Q: The target is a ribbon-helix-helix antitoxin from a Eubacteriales toxin-antitoxin system.

Target sequence: MVKDAYDMFFKNISMQFHDDSLVNALVEDAEELAKYGEKRVALENFLENVLANEVTISKEAVTLAEKAFSDAPNDYDIEIINELKKTDVT

Starting nanobody, numbered sequentially along the chain: QVQLVESGGGLVQAGGSLRLSCAASGRTFTNHSYGWFRQAPGKEREFVAVVKVVFGDTDYAHSVKGRFTISRDNAKNTVYLQMNSLKPEDTAVYYCAVSLYRRDDYDFDYWGQGTQVTVSS

Structure prediction before any mutation:
Amino acid sequence: MVKDAYDMFFKNISMQFHDDSLVNALVEDAEELAKYGEKRVALENFLENVLANEVTISKEAVTLAEKAFSDAPNDYDIEIINELKKTDVT
Amino acid sequence: QVQLVESGGGLVQAGGSLRLSCAASGRTFTNHSYGWFRQAPGKEREFVAVVKVVFGDTDYAHSVKGRFTISRDNAKNTVYLQMNSLKPEDTAVYYCAVSLYRRDDYDFDYWGQGTQVTVSS
Repeated sequence: MVKDAYDMFFKNISMQFHDDSLVNALVEDAEELAKYGEKRVALENFLENVLANEVTISKEAVTLAEKAFSDAPNDYDIEIINELKKTDVT
Repeated sequence: QVQLVESGGGLVQAGGSLRLSCAASGRTFTNHSYGWFRQAPGKEREFVAVVKVVFGDTDYAHSVKGRFTISRDNAKNTVYLQMNSLKPEDTAVYYCAVSLYRRDDYDFDYWGQGTQVTVSS
């Protein structure tokens, strides 16, 4: 996983959602997964929860997530990114 | 952090139908998938069905395909197992379970207390 894009993604989320208790809880869960597991799993989990809870993240955030997955693409992560592109806000 | 309560179990004759419900409460906004499992007396607990929250993908144990259907309601905190064409070998305690993340195993994070299903011949 492209680690610089991963870090920039969560910085973007933090700036957009600094007062959002639901998103903050999702970030905390992703941080725990990254601590005890792979960052790719953490990013997948975060984005799945964004979709499931109908949270709208910026187009910049979607681009960063796509870049973070770009070193080892798989069909599942591509499906997540494509779904996010349908619901993002610029 | 998630509590699960199953209902809808009971006694039914072979060939009959039952619908199980599982109500989830607590911190439900991070649930990734819901599963049904069952355990017959003297046997290990076995996978029955799973549904994923995000894309609604389902999967089933071979022994129940075409007879059982897992679904979620639009409120997204309740999952169902519709059991048709029931057989005596379907007799078991049925458990609802939740996983907080994508996984390739059946070691789910939270479990209900179970509901008894008994299929008489």

A: All structures and outcomes here are a model's predictions, plausible but not measured.

Q: What happens when the binder's Phe55 goes to Leu and Leu100 to Asp?

A: The pair is predicted to weaken binding, so the starting design remains the template, the design to build on. Phe55 lies against target Tyr76, Glu79, Ile80 and Glu83, and Leu100 makes a backbone hydrogen bond to target Asn45. The candidate cannot be placed reliably, but leucine may cover less surface, and aspartate adds negative charge against an acidic target.

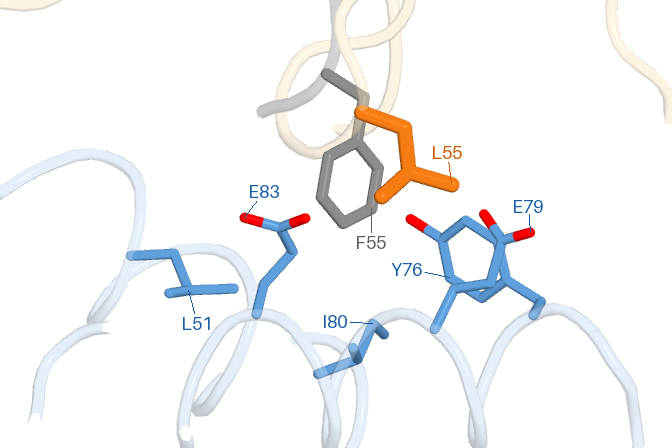
Phe55 to Leu, with the old side chain gray, the new one orange, and target residues including Tyr76 and Glu79 blue. These views use one predicted model apiece and draw its polar contacts as dashes; the description keeps to bonds found in a majority of the models.

Q: What about Arg27 to Glu with Leu100 to Ile?

A: This candidate is less likely to bind, by the model. Arg27 forms a salt bridge with target Asp29 and a hydrogen bond to the backbone of target Ala25. The new contacts are uncertain, though glutamate would plausibly turn that attraction into repulsion.

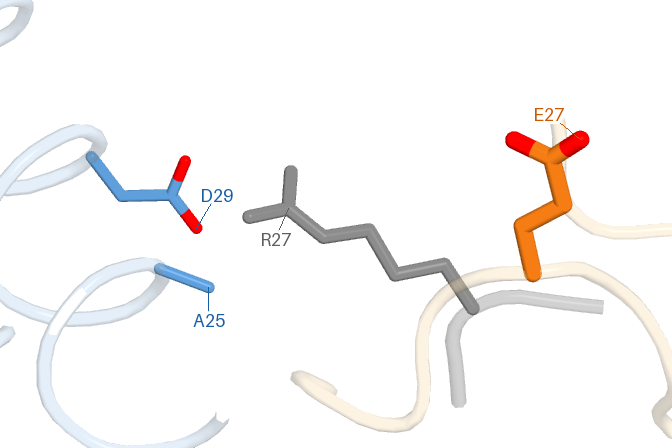
Arg27 to Glu, overlaid on the template's pose near target Ala25 and Asp29.

Q: And Val53 to Leu, Phe55 to Ile and Arg102 to Trp?

A: Together they are computed to be unfavorable, with no dependable placement. Val53 only grazes target Ala52, so the cost may lie in losing Phe55's ring or Arg102, which pairs with target Glu44 and rests against Tyr76.

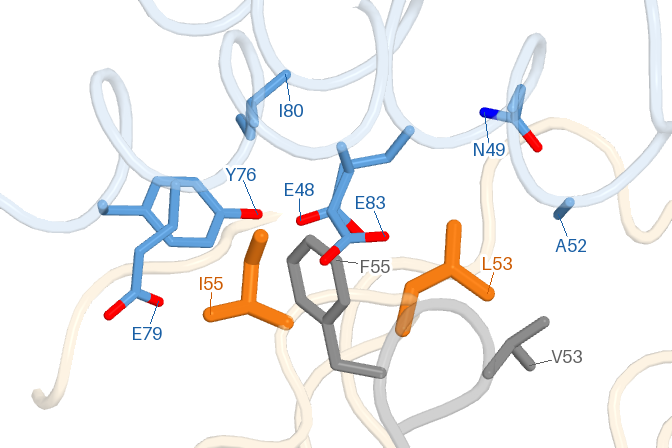
Phe55 to Ile and Val53 to Leu, with target Ala52, Tyr76 and Glu79.

Q: Suppose Phe29 and Phe55 both go to Tyr?

A: Binding is predicted to weaken, and the template stays. Phe29 sits against target Leu22, Ala25 and Leu26, with a backbone hydrogen bond to Asn53. Each ring gains a hydroxyl, which can be costly to bury, but the modelled complex is too uncertain to implicate either.

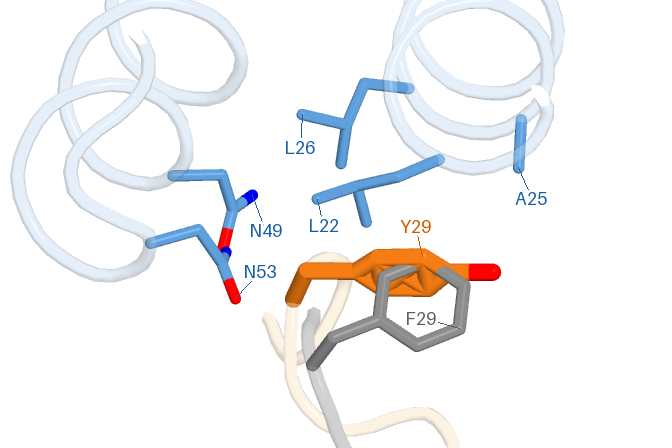
Phe29 to Tyr beside target Leu22, Ala25 and Leu26.

Q: How about Phe29 to Tyr, His32 to Leu and Arg102 to Asp?

A: This set is predicted to strengthen binding and becomes the template. Tyr29 keeps phenylalanine's contacts, so tyrosine can fit there. In CDR1, Leu32 trades a hydrogen bond to target Glu48 for packing against Glu48 and Asn49. In CDR3, Asp102 hydrogen-bonds to target Tyr76, but gives up the Glu44 bridge and approaches the like-charged Glu48. Binder Leu100 also loses its hydrogen bond. The new packing may outweigh these costs, though no change is isolated.

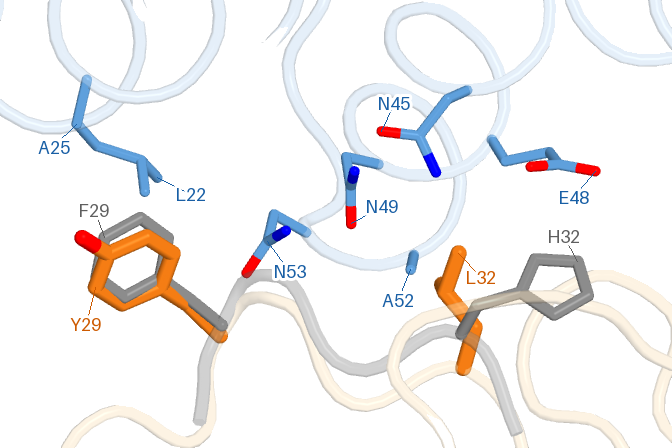
Phe29 to Tyr and His32 to Leu, with target Leu22, Glu48 and Asn49.

Q: What comes of Arg27 to Tyr, Thr30 to Arg and Val54 to Tyr?

A: The model finds this candidate far less likely to bind and cannot settle its position. The bridge to target Asp29 loses its arginine. Thr30 has only light contact, while Val54 fits against target Glu48 and Leu51, where tyrosine may be too bulky.

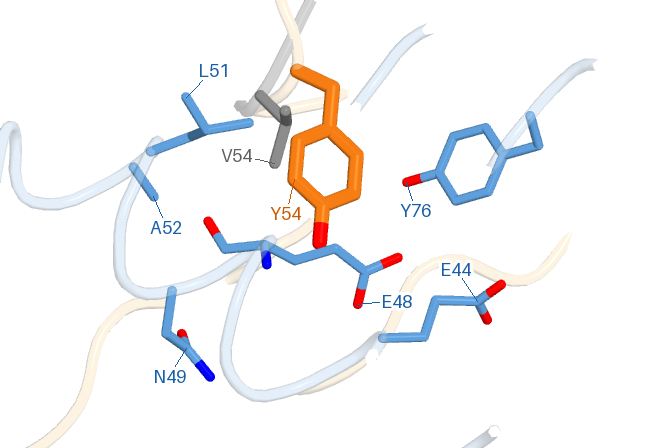
Val54 to Tyr, overlaid on the template's pose near target Glu48 and Leu51.

Q: And Asp57 to Arg with Tyr101 to Arg?

A: These are computed to be favorable, and both are carried forward. Asp57 in CDR2 has no steady partner, whereas Arg57 forms a salt bridge with target Glu79. Binder position 101 shifts from brushing target Leu33 and Asn45 to brushing Val41 and Asn45, and binder Leu100 regains its backbone bond. Added positive charge probably suits this glutamate-rich surface.

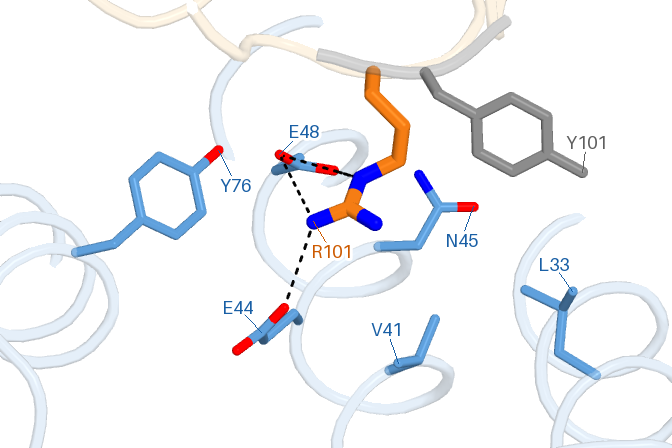
Tyr101 to Arg among target Val41, Glu44, Asn45 and Glu48.

Q: What if Leu32 returns to His and Arg101 to Tyr?

A: That is predicted to weaken binding greatly, so Leu32 and Arg101 stay. It removes a positive charge and the leucine lying against target Glu48 and Asn49, and no trustworthy arrangement emerges. Both restored residues occur in the starting design, so their value may depend on their neighbours.

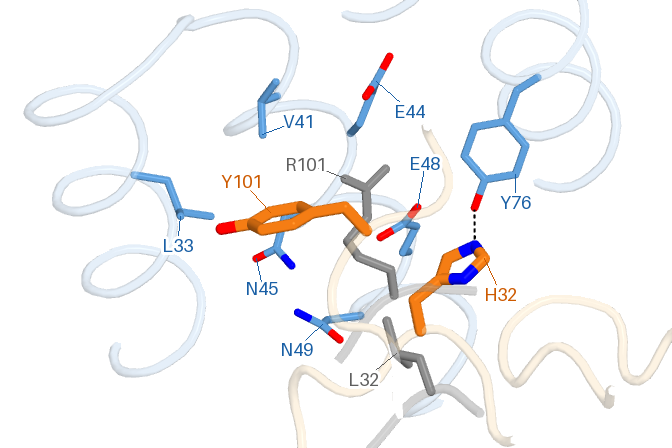
Leu32 to His and Arg101 to Tyr, with target Asn45, Glu48 and Asn49.

Q: How do Thr30 to Ile, Leu32 to Lys and Leu100 to Lys fare?

A: They are computed to be strongly unfavorable. Lys32 keeps the packing and even adds a salt bridge to target Glu48 and a hydrogen bond to Asn49. However, Ile30 loosens threonine's contact with target Asn49, and Lys100 loses the backbone bond to target Asn45. These contacts do not readily explain so large a drop.

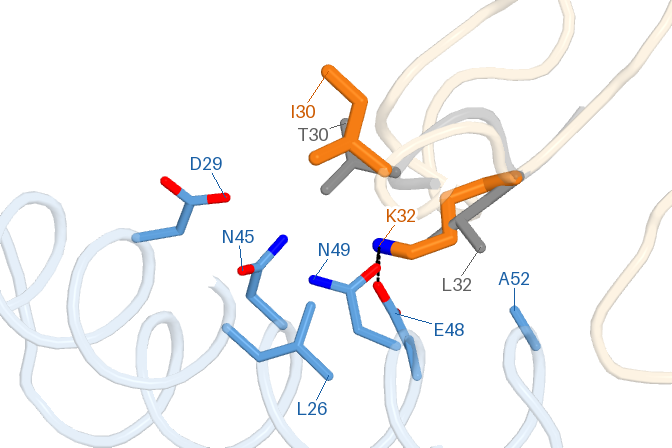
Leu32 to Lys and Thr30 to Ile, with target Asp29, Glu48 and Asn49.

Q: What does Asn31 to Ile do alone?

A: It makes the nanobody more likely to bind, by the model, and joins the template. Neither residue at this CDR1 position touches the target steadily. Elsewhere, binder Asp102 gains packing against target Tyr76, while binder Thr30 loses its packing against target Asn49. Direct contacts offer no explanation, though the loop's shape may be affected.

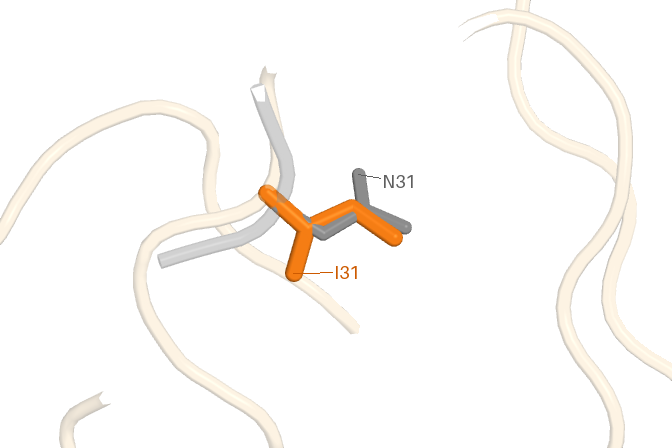
Asn31 to Ile, with no target residue close enough to draw.

Q: And Arg27 to Leu, Leu32 to Ala and Val53 to Ala?

A: Predicted binding weakens sharply. In the template, these residues meet target Asp29, Glu48 and Ala52 respectively. The candidate's geometry is unresolved, but leucine cannot form a salt bridge, and the alanines probably leave gaps.

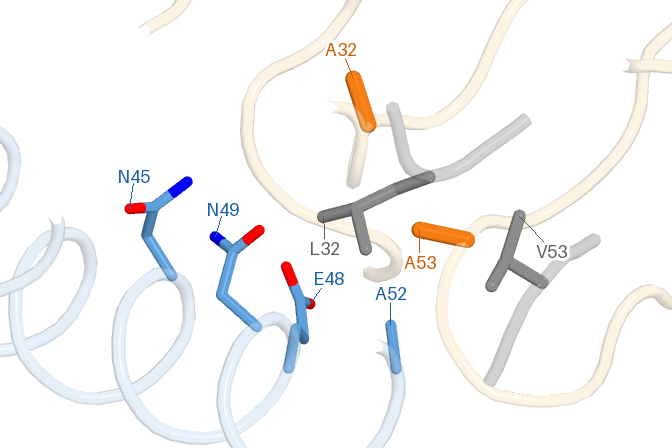
Leu32 to Ala and Val53 to Ala near target Glu48 and Ala52.

Q: What about Arg27 to Tyr with Asp102 to Ile?

A: This pair is computed to be highly unfavorable. Ile102 removes the like-charge contact with target Glu48, lies against it instead, and makes backbone hydrogen bonds to target Asn45 and Asn49. Yet its contacts with target Tyr76 vanish, binder Val54 leaves target Leu51, and Tyr27 finds no steady partner. Losing the bridge to target Asp29 may be an important part of the cost.

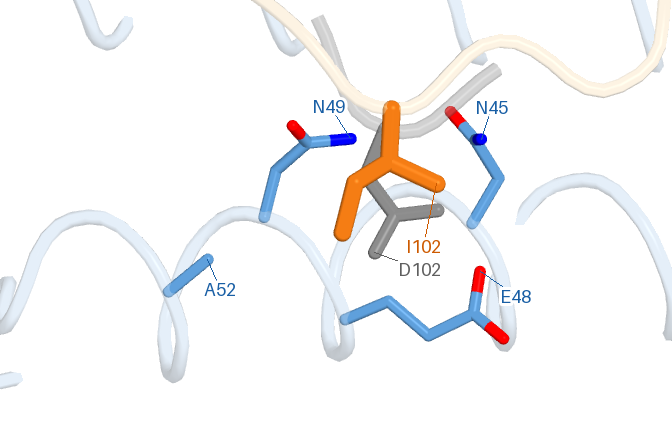
Asp102 to Ile, with the old binder overlaid on the new pose near target Asn45, Glu48 and Asn49.

Q: Suppose Val54 goes to Ile, Phe55 to Arg and Ser99 to Ala?

A: Binding is predicted to strengthen, making this the template. In CDR2, the larger Ile54 reaches target Ala52 as well as Glu48 and Leu51. Arg55 replaces aromatic packing with salt bridges to target Glu79 and Glu83, still lying against the latter. Position 99 has no steady contact either way.

Binder Arg57 loses its bridge, while Arg101 settles against target Asn45 and Glu48, pairing with the glutamate. Binder Asp102 sheds both its like-charge contact and its hydrogen bond to target Tyr76. Better charge matching and fuller packing may both contribute.

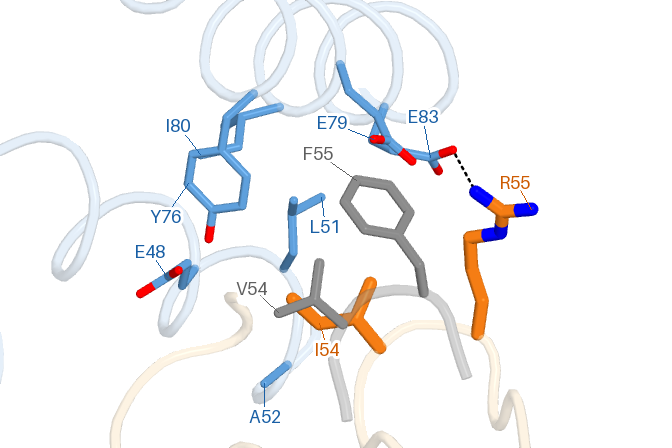
Phe55 to Arg and Val54 to Ile, with target Leu51, Ala52, Glu79 and Glu83.

Q: What follows from Tyr29 to Ser, Leu32 to Phe and Arg101 to Asn?

A: By the model, binding becomes much less likely, with no clear placement. Serine probably cannot cover target Leu22, Ala25 and Leu26 as tyrosine does, and phenylalanine may crowd target Glu48. Asparagine lacks the charge for Arg101's bridges to target Glu44 and Glu48.

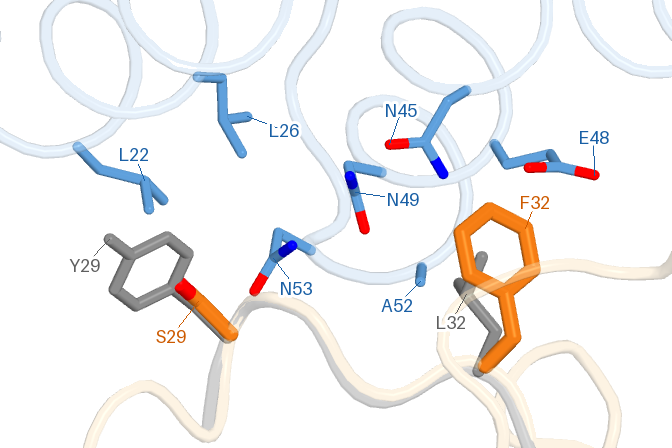
Tyr29 to Ser and Leu32 to Phe, overlaid on the template's pose near target Leu22, Leu26 and Glu48.

Q: And Leu32 to Thr with Ile54 to Gly?

A: These are computed to be very unfavorable. Both template residues press against target Glu48, and Ile54 also covers target Leu51 and Ala52. The new contacts are unclear, but both changes remove nonpolar surface, and glycine may loosen CDR2.

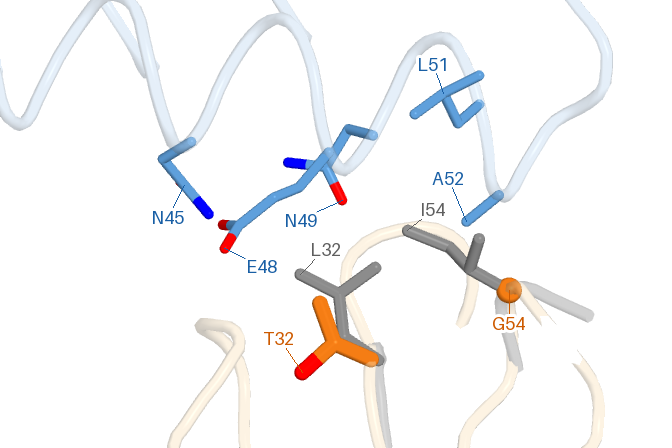
Ile54 to Gly and Leu32 to Thr, overlaid on the template's pose near target Glu48, Leu51 and Ala52.

Q: How about Tyr29 to His, Asp102 to Phe and Arg103 to Val?

A: They are predicted to weaken binding substantially, leaving the template unchanged. The candidate cannot be positioned with confidence. Histidine may be too polar for the patch around target Leu22, and the other changes could disturb Asp102's packing and backbone bond with target Glu48, and Arg103's contact with target Tyr76.

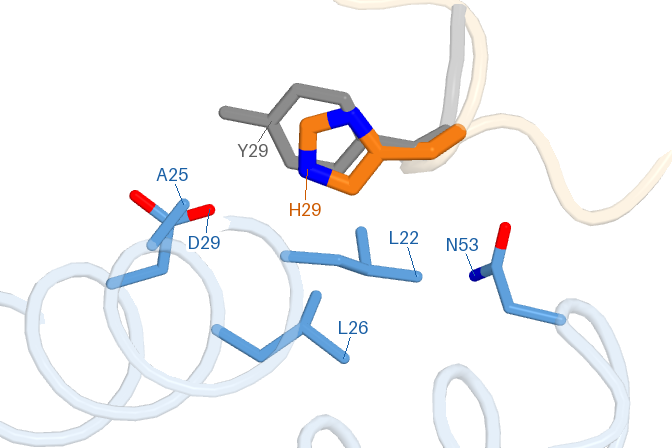
Tyr29 to His, overlaid on the template's pose near target Leu22, Ala25 and Leu26.

Q: Which design comes out best overall?

A: The one combining Phe29 to Tyr, Asn31 to Ile, His32 to Leu, Val54 to Ile, Phe55 to Arg, Asp57 to Arg, Ser99 to Ala, Tyr101 to Arg and Arg102 to Asp. By the model, it is far more likely to bind than the start, and its interface is confidently predicted.

Its sequence: QVQLVESGGGLVQAGGSLRLSCAASGRTYTILSYGWFRQAPGKEREFVAVVKVIRGRTDYAHSVKGRFTISRDNAKNTVYLQMNSLKPEDTAVYYCAVALRDRDDYDFDYWGQGTQVTVSS

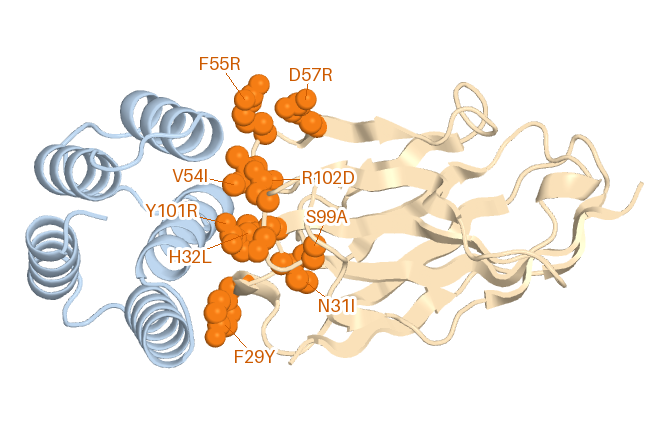
The whole final complex, with the target pale blue, the binder pale orange and side chains that differ from the start as orange spheres.

Q: What does this target want from a binder?

A: The predictions favor arginines facing its acidic helices: Arg27 at target Asp29, Arg55 at target Glu79 and Glu83, and Arg101 at target Glu44 and Glu48. Framework Lys76 adds a bridge to target Glu54.

They also favor an aromatic ring at binder position 29, over target Leu22, Ala25 and Leu26, and medium aliphatic side chains at 32, 53 and 54, against target Glu48, Leu51 and Ala52. In CDR3, Leu100 and Asp102 supply backbone hydrogen bonds, and Arg103 rests against target Tyr76. Ile31, the only change tried alone, appears to help indirectly.

The predictions discourage replacing Arg27, Leu32 or Leu100, putting serine or histidine at 29, and using glycine or tyrosine at 54, though each warning comes from combined changes. Positive charge alone does not seem sufficient, since the candidate with lysines at 32 and 100 gains a salt bridge yet is predicted to bind far more weakly.